# Nanobody design against a carbohydrate esterase 2 N-terminal domain-containing protein

The target was a carbohydrate esterase 2 N-terminal domain-containing protein from an Acidobacteriota bacterium.

Target sequence: MWAQVPVAGIVPSGPTRVEENDPSVVYTGVWFPQRRSDLSGGSIVESPYPISTASFTFTGTGIRWIGFKAVWGGIAQVYLDGAPKATVDTYAPTEQAQAVMYTATDLAAGPHTITIKVTGTWNPAGCCSWVVLDAFDVM

Starting nanobody, numbered sequentially: QVQLVESGGGLVQPGGRLRLSCAASGFTFSKSVMQWYRQSPGTERELVAAISPSGGITDYGDSVKGRFTISRDNAKTTVYLEMNSLKPEDTATYYCSAKTNDGPYWGRGTQVTVSS

Predicted complex (target, then binder):
Amino acid sequence: MWAQVPVAGIVPSGPTRVEENDPSVVYTGVWFPQRRSDLSGGSIVESPYPISTASFTFTGTGIRWIGFKAVWGGIAQVYLDGAPKATVDTYAPTEQAQAVMYTATDLAAGPHTITIKVTGTWNPAGCCSWVVLDAFDVM
Amino acid sequence: QVQLVESGGGLVQPGGRLRLSCAASGFTFSKSVMQWYRQSPGTERELVAAISPSGGITDYGDSVKGRFTISRDNAKTTVYLEMNSLKPEDTATYYCSAKTNDGPYWGRGTQVTVSS
């Protein structure tokens, strides 16, 4: 029956958020910045091109990719420590700002690298191959 | 060459209406998401409205819902914004934007001023 977070005096803080414009995020290809008030930190980067990647090296046991889903959202390939981990469909019929696109937990403690690659493909219900990075949450 | 050309802006009194048009060329219009954005000096661009390639799905910024309507005519490669019940807060430069697989495209903008 016990299923709730402990309420002891030190509640673990939530994940550490690293924004897309943090210099520790490394980009290849072409990414377009966009500013909107409903985005984490007020900004994102986005790309439709299959040559584009975003990479982030972090120390922790988990990571979340915070992105954006929309009718123009494409498909991304996620790599963790150089290994392919997920194919992520970023399509939705209505916009979803700050959507959780990918989560990894229970990683070995220490440094890890996540890479998000634009595939240039998309859900047949959509139109376009755009992939968005808004933030990473390090856990 | 991709072109997005906005028109229909101007000066209007509060409570008035305007219709913006954006004529598009140089890309496959019927396969793109079309959007209207606006920006006032000293602020960030904000989404006003978006419309799916077929026109079947629309989305609006919270501040304009119920007052503004986006539509498109794929035969004329034109997207429209009908603006009703205009307020001074709607004063901005309005930009047409296209989401395509070849990149984002932006128009030069058209000024809308709502003032007594």

All structures and effects on binding came from computational prediction, and none was measured.

## CDR3 and CDR2

Step 1, Asp59Tyr + Lys99Asn, changed both loops. The binder's Asp59 sat near the like-charged target Glu95, while Lys99 formed a salt bridge with target Glu46 and lay against Trp72 and Trp130. The pair likely disfavored complex formation strongly, and the starting design stayed. No reliable pose emerged. Asparagine lacks lysine's charge and long aliphatic stem, a plausible cause, although the tyrosine may also have hurt.

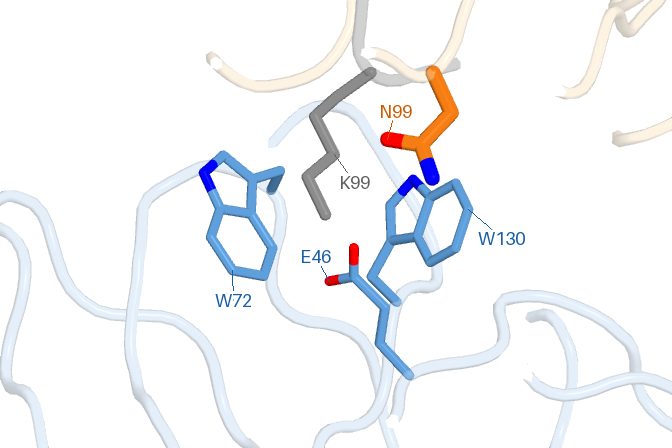
Lys99Asn near target Glu46, Trp72 and Trp130, with the old side chain gray, the new one orange and target residues blue. Throughout, dashed lines are the polar contacts of just the one model drawn; some don't hold up in repeat predictions, and the text doesn't count them.

Step 2 was Asn101Gln + Asp102Tyr in CDR3. Asn101 touched target Trp122 and Cys128 and hydrogen-bonded to both the backbone and side chain of Ser129; the binder's Asp102 bonded through its backbone to target Tyr49. Predicted affinity seemed to end up lower. Tyr102 preserved the backbone bond, but Gln101 retained only its bond to the target serine's side chain, suggesting that the longer amide fitted less snugly.

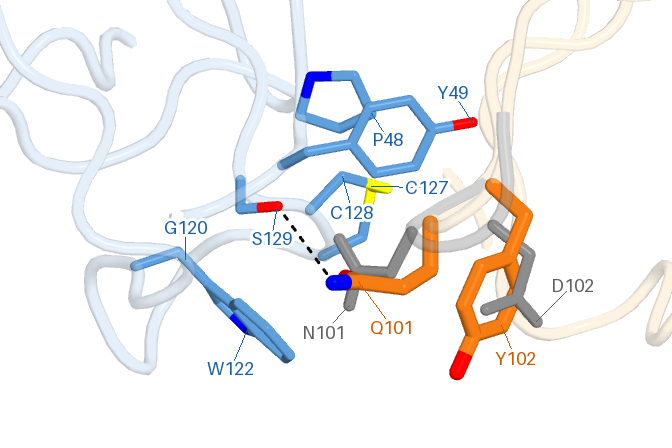
Asn101Gln + Asp102Tyr beside target Tyr49, Trp122, Cys128 and Ser129.

Step 3, Pro53Ile + Ile57Arg, altered CDR2, where Pro53 rested on target Cys127 and Ile57 on target Pro93. With these swaps, the complex was expected to be less stable. Ile53 still met Cys127 and Arg57 moved to target Thr94, while the binder's Val33 and Tyr37 lost their packing with target Val71 and Arg36, respectively. Either larger residue may have unsettled the neighboring surface.

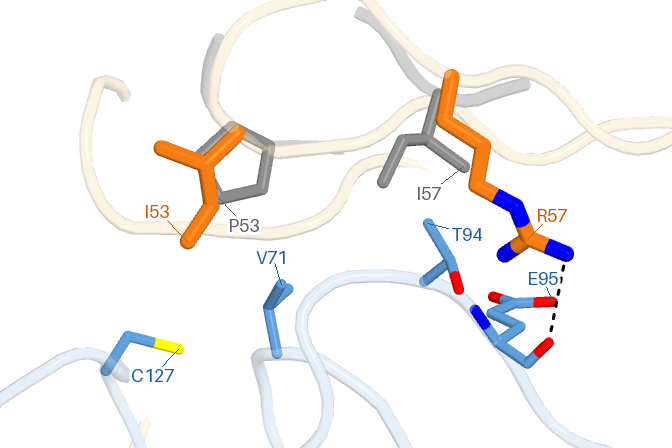
Pro53Ile + Ile57Arg near target Val71, Thr94, Glu95 and Cys127, with the old binder laid onto the new pose.

Step 4 made Thr100Trp + Asn101Met. The backbone of Thr100 hydrogen-bonded to target Trp130, next to the bonds between Asn101 and target Ser129. The prediction was that these swaps heavily disfavored complex formation. The binder could not be placed with confidence. Methionine cannot reproduce an amide's hydrogen bonds, and tryptophan may have been too bulky, but their effects were not separated.

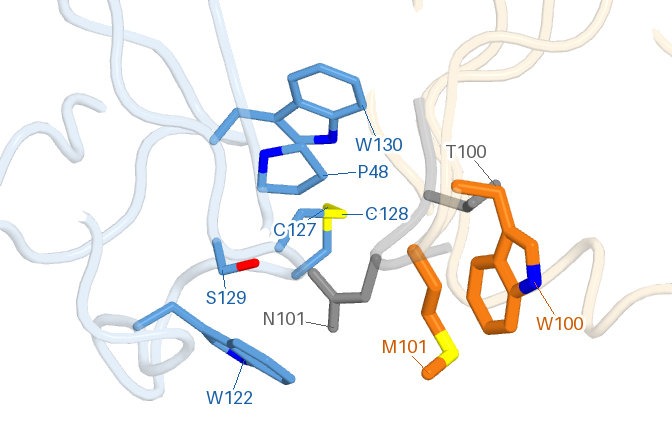
Thr100Trp + Asn101Met with target Trp122, Cys128, Ser129 and Trp130.

Step 5, Pro53Leu, replaced only the proline lying against target Cys127. It appeared to lower the computed affinity. Leucine touched the same cysteine and found no additional partner, so its extra bulk, or the loss of proline's rigidity, probably brought a cost without a return.

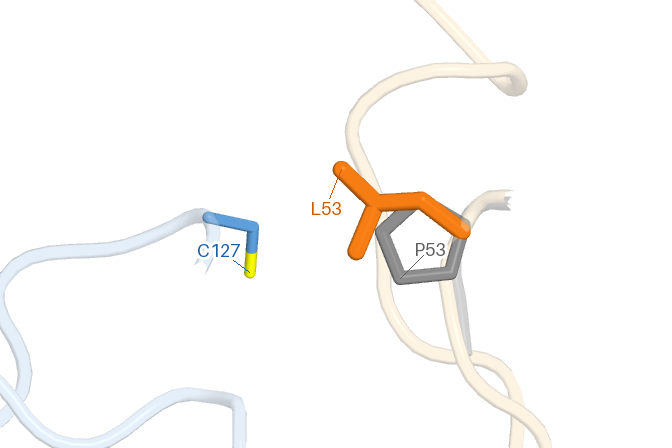
Pro53Leu next to target Cys127.

## The loops around target Cys127 and Trp130

Step 6 was Lys31Val + Thr100Tyr. Lys31, in CDR1, only grazed target Cys127 and Cys128, and Thr100 made its backbone bond to target Trp130. Once the binder carried both, the modelled complex was much less stable. There was no dependable pose to inspect. As in step 4, an aromatic ring at position 100 might have crowded the loop, though again a second swap clouded the reading.

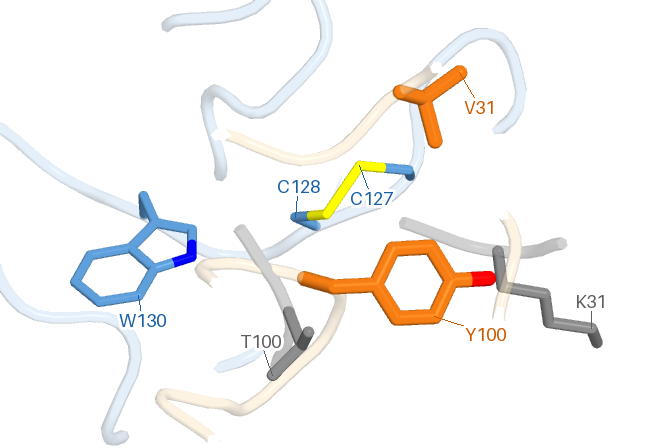
Lys31Val + Thr100Tyr near target Cys127, Cys128 and Trp130.

Step 7, Gly103Lys, added a side chain where CDR3 brushed target Pro48, Tyr49 and Trp130. It likely worked against complex formation, leaving the starting sequence as the best design so far. Lys103 reached target Phe32, but the binder's framework residue Glu44 stopped packing against target Arg35. Making room for lysine may have disturbed how the binder sat.

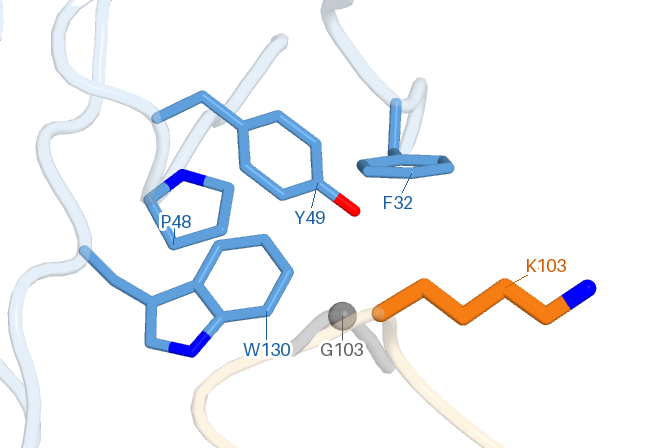
Gly103Lys among target Phe32, Pro48, Tyr49 and Trp130.

Step 8, Pro53Ala + Thr100Ser, changed the proline on target Cys127 and the threonine bonded to target Trp130. Predicted affinity came out higher, and both swaps were carried forward. Ala53 made only light contact with the cysteine, and Ser100 kept the backbone bond. These contacts did not explain the gain; either smaller residue might have let its loop settle more comfortably.

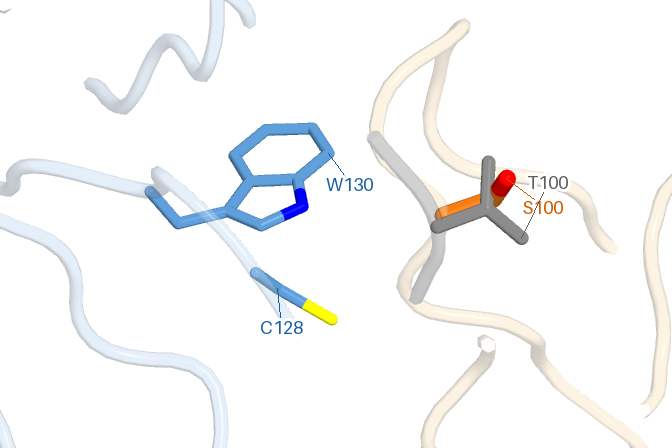
Thr100Ser beside target Cys128 and Trp130.

## Contacts with target Glu46 and Glu95

Step 9 applied Asp59Leu + Lys99Gly to this new design. Asp59 now touched target Thr94 and hydrogen-bonded to the backbone of Glu95, while the binder's Lys99 still joined target Glu46, Trp72 and Trp130. With these swaps, the complex was predicted to be far less stable. No trustworthy pose was found. Both replacements removed polar groups that had partners, and as in step 1, the loss could not be assigned to either position.

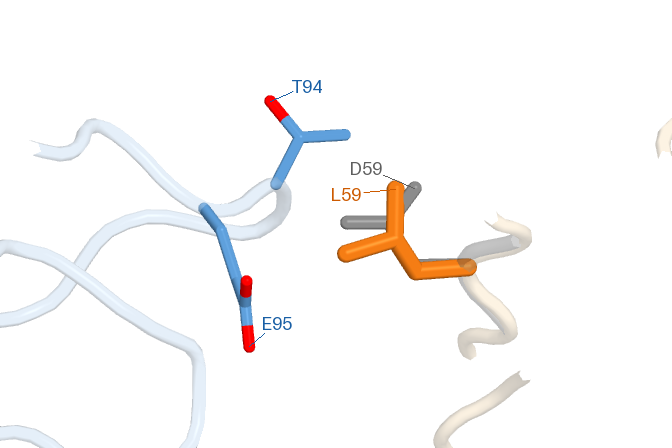
Asp59Leu near target Thr94 and Glu95, with the variant laid onto the earlier design's pose.

## CDR3 beside target Phe32 and Tyr49

Step 10, Gly103Ala, added a methyl group to the glycine that skimmed target Tyr49 and Trp130. It likely disfavored complex formation by a wide margin. Alanine touched those residues and Phe32 only lightly. Elsewhere the binder gained contacts, including hydrogen bonds from Gln35 to target Glu95 and from Tyr37 to target Arg36, but Asn101 lost a bond to the backbone of target Cys127. Glycine may have permitted a loop shape that even alanine resisted.

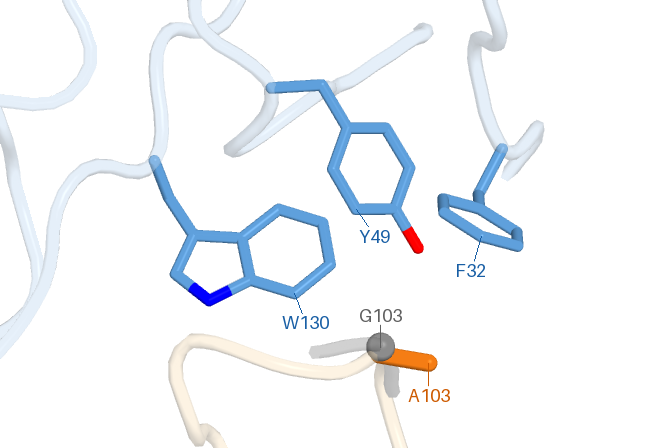
Gly103Ala with target Phe32, Tyr49 and Trp130.

Step 11, Ser100Thr + Pro104Val, restored threonine at the backbone bond to target Trp130 and replaced the proline nestled against target Phe32 and Trp130. Modelled affinity seemed to fall sharply. The pose was too uncertain to read. Because threonine had been compatible with the starting pose, suspicion fell mainly on losing proline, whose ring stiffens a loop and stacks well on aromatic faces.

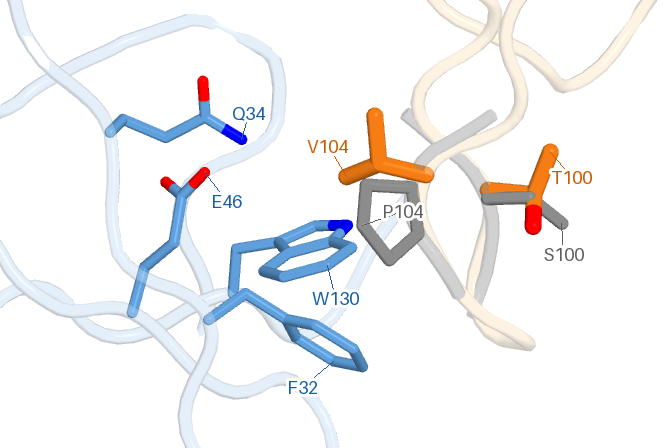
Ser100Thr + Pro104Val near target Phe32, Gln34, Glu46 and Trp130.

Step 12 was Asp102Gln + Gly103Lys. Asp102 bonded through its backbone to target Tyr49, which Gly103 also brushed, along with target Trp130. A binder with both swaps was expected to form a much less stable complex. It had no well-defined placement. The lysine had already hurt in step 7, making it a likely contributor, while glutamine's share remained unknown.

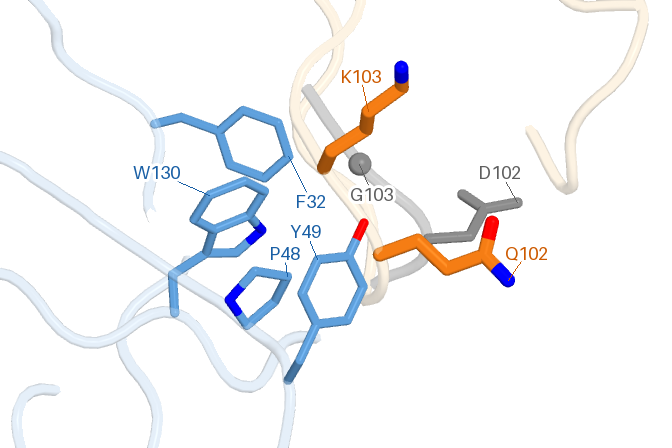
Asp102Gln + Gly103Lys near target Phe32, Pro48, Tyr49 and Trp130, with the variant laid onto the earlier design's pose.

Step 13, Gly103His, put a ring on the same glycine at the edge of target Tyr49 and Trp130. The swap likely hindered complex formation severely. His103 leaned on target Phe32, the pose shifted, and the binder's Pro104 lost that same partner. Asn101 also lost its bond to target Cys127. Histidine seemed to have displaced the proline and pulled the loop with it.

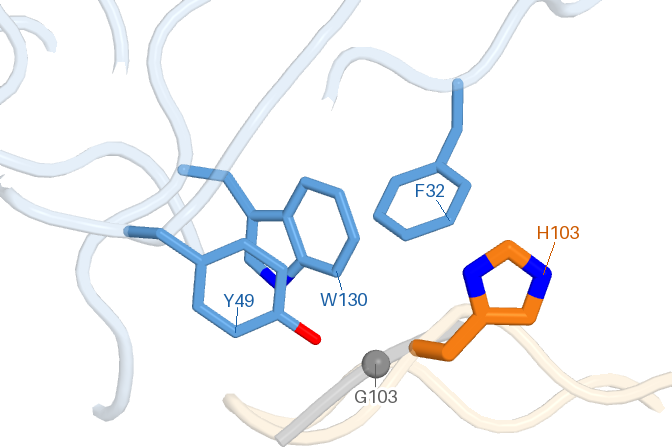
Gly103His beside target Phe32, Tyr49 and Trp130.

Step 14, Asp102Glu, lengthened the acidic residue whose backbone bonded to target Tyr49. It appeared to raise predicted affinity, and the variant became the best design so far. Glu102 gave up that bond and only skirted the tyrosine, while the binder's Tyr37 gained a hydrogen bond to target Arg36. A small readjustment may have helped, but that bond had also appeared in step 10 and was not a sufficient explanation.

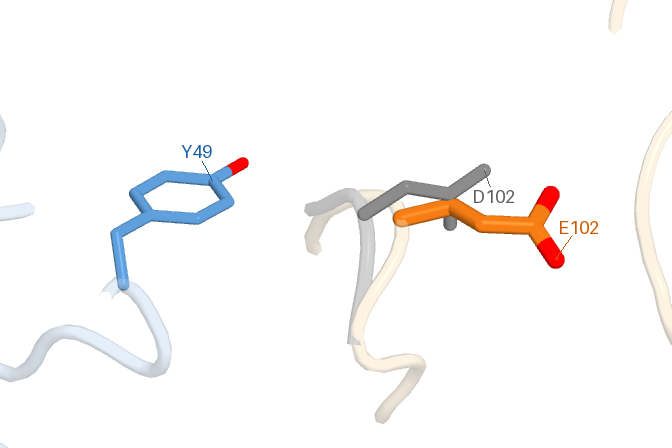
Asp102Glu next to target Tyr49.

## CDR1 and CDR2 near target Trp72 and Thr94

Step 15, Val33Met, changed the CDR1 residue seated against target Val71 and Trp72. With methionine there, the computed complex was far less stable. Met33 kept Trp72 but traded Val71 for target Cys127. Although the binder's Glu44 and Ile57 gained contacts, Tyr37 lost its bond to target Arg36, and Asn101 lost contacts with target Cys127 and Cys128. The longer chain probably intruded where CDR3 met the target.

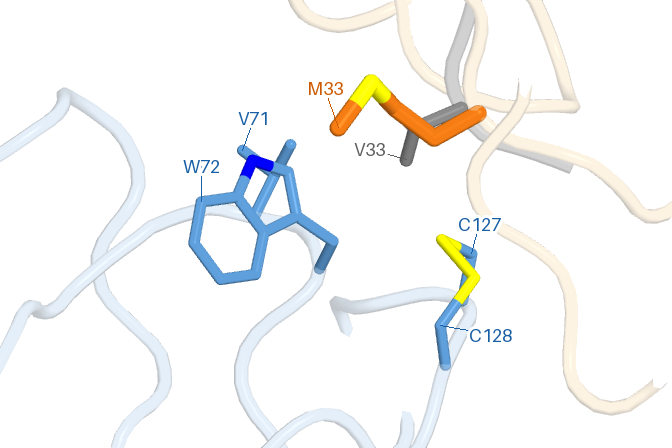
Val33Met among target Val71, Trp72, Cys127 and Cys128.

Step 16, Asp59Gly, removed the side chain that touched target Thr94 and bonded to the backbone of Glu95. This likely disfavored complex formation greatly. The binder adopted a different pose, with the backbone of Gly59 bonded to target Tyr49. Here Lys99 was intact, suggesting that the aspartate helped orient the binder in its own right.

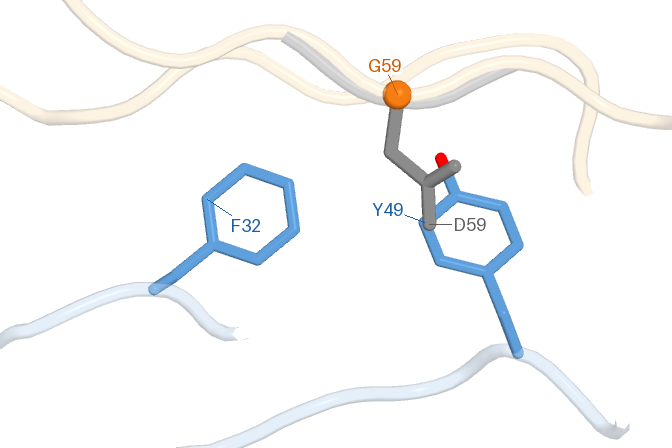
Asp59Gly with target Phe32 and Tyr49, the old binder laid onto the new pose.

## The whole interface

The best design overall carried Pro53Ala + Thr100Ser + Asp102Glu. It was predicted to bind far better than the start, with a confidently modelled interface.

Final sequence: QVQLVESGGGLVQPGGRLRLSCAASGFTFSKSVMQWYRQSPGTERELVAAISASGGITDYGDSVKGRFTISRDNAKTTVYLEMNSLKPEDTATYYCSAKSNEGPYWGRGTQVTVSS

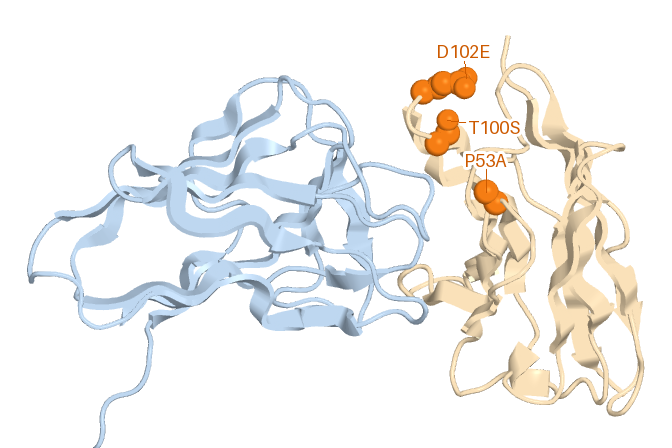
The final complex, with the target pale blue, the binder pale orange and the side chains changed from the start as orange spheres.

The predictions favored a binder whose CDR3 offered a long, positive Lys99 to target Glu46, Trp72 and Trp130, a short amide at Asn101 to target Cys127 through Ser129, and a rigid Pro104 to target Phe32 and Trp130. Around these, a compact hydrophobic Val33 met target Val71 and Trp72, Ile57 covered target Pro93, and an acidic Asp59 bonded to the backbone of target Glu95. The framework, which was never varied, paired Tyr37 with target Arg36, Glu44 with target Arg35 and Leu47 with target Glu95.

The favored changes were modest: small residues at binder positions 53 and 100, tested together, and glutamate at 102. The predictions argued against adding a side chain to Gly103, lengthening Val33, stripping Asp59 or placing a large aliphatic residue at 53. Less certainly, since these came only in pairs, they also argued against aromatics at 100 and against replacing Lys99, Asn101 or Pro104.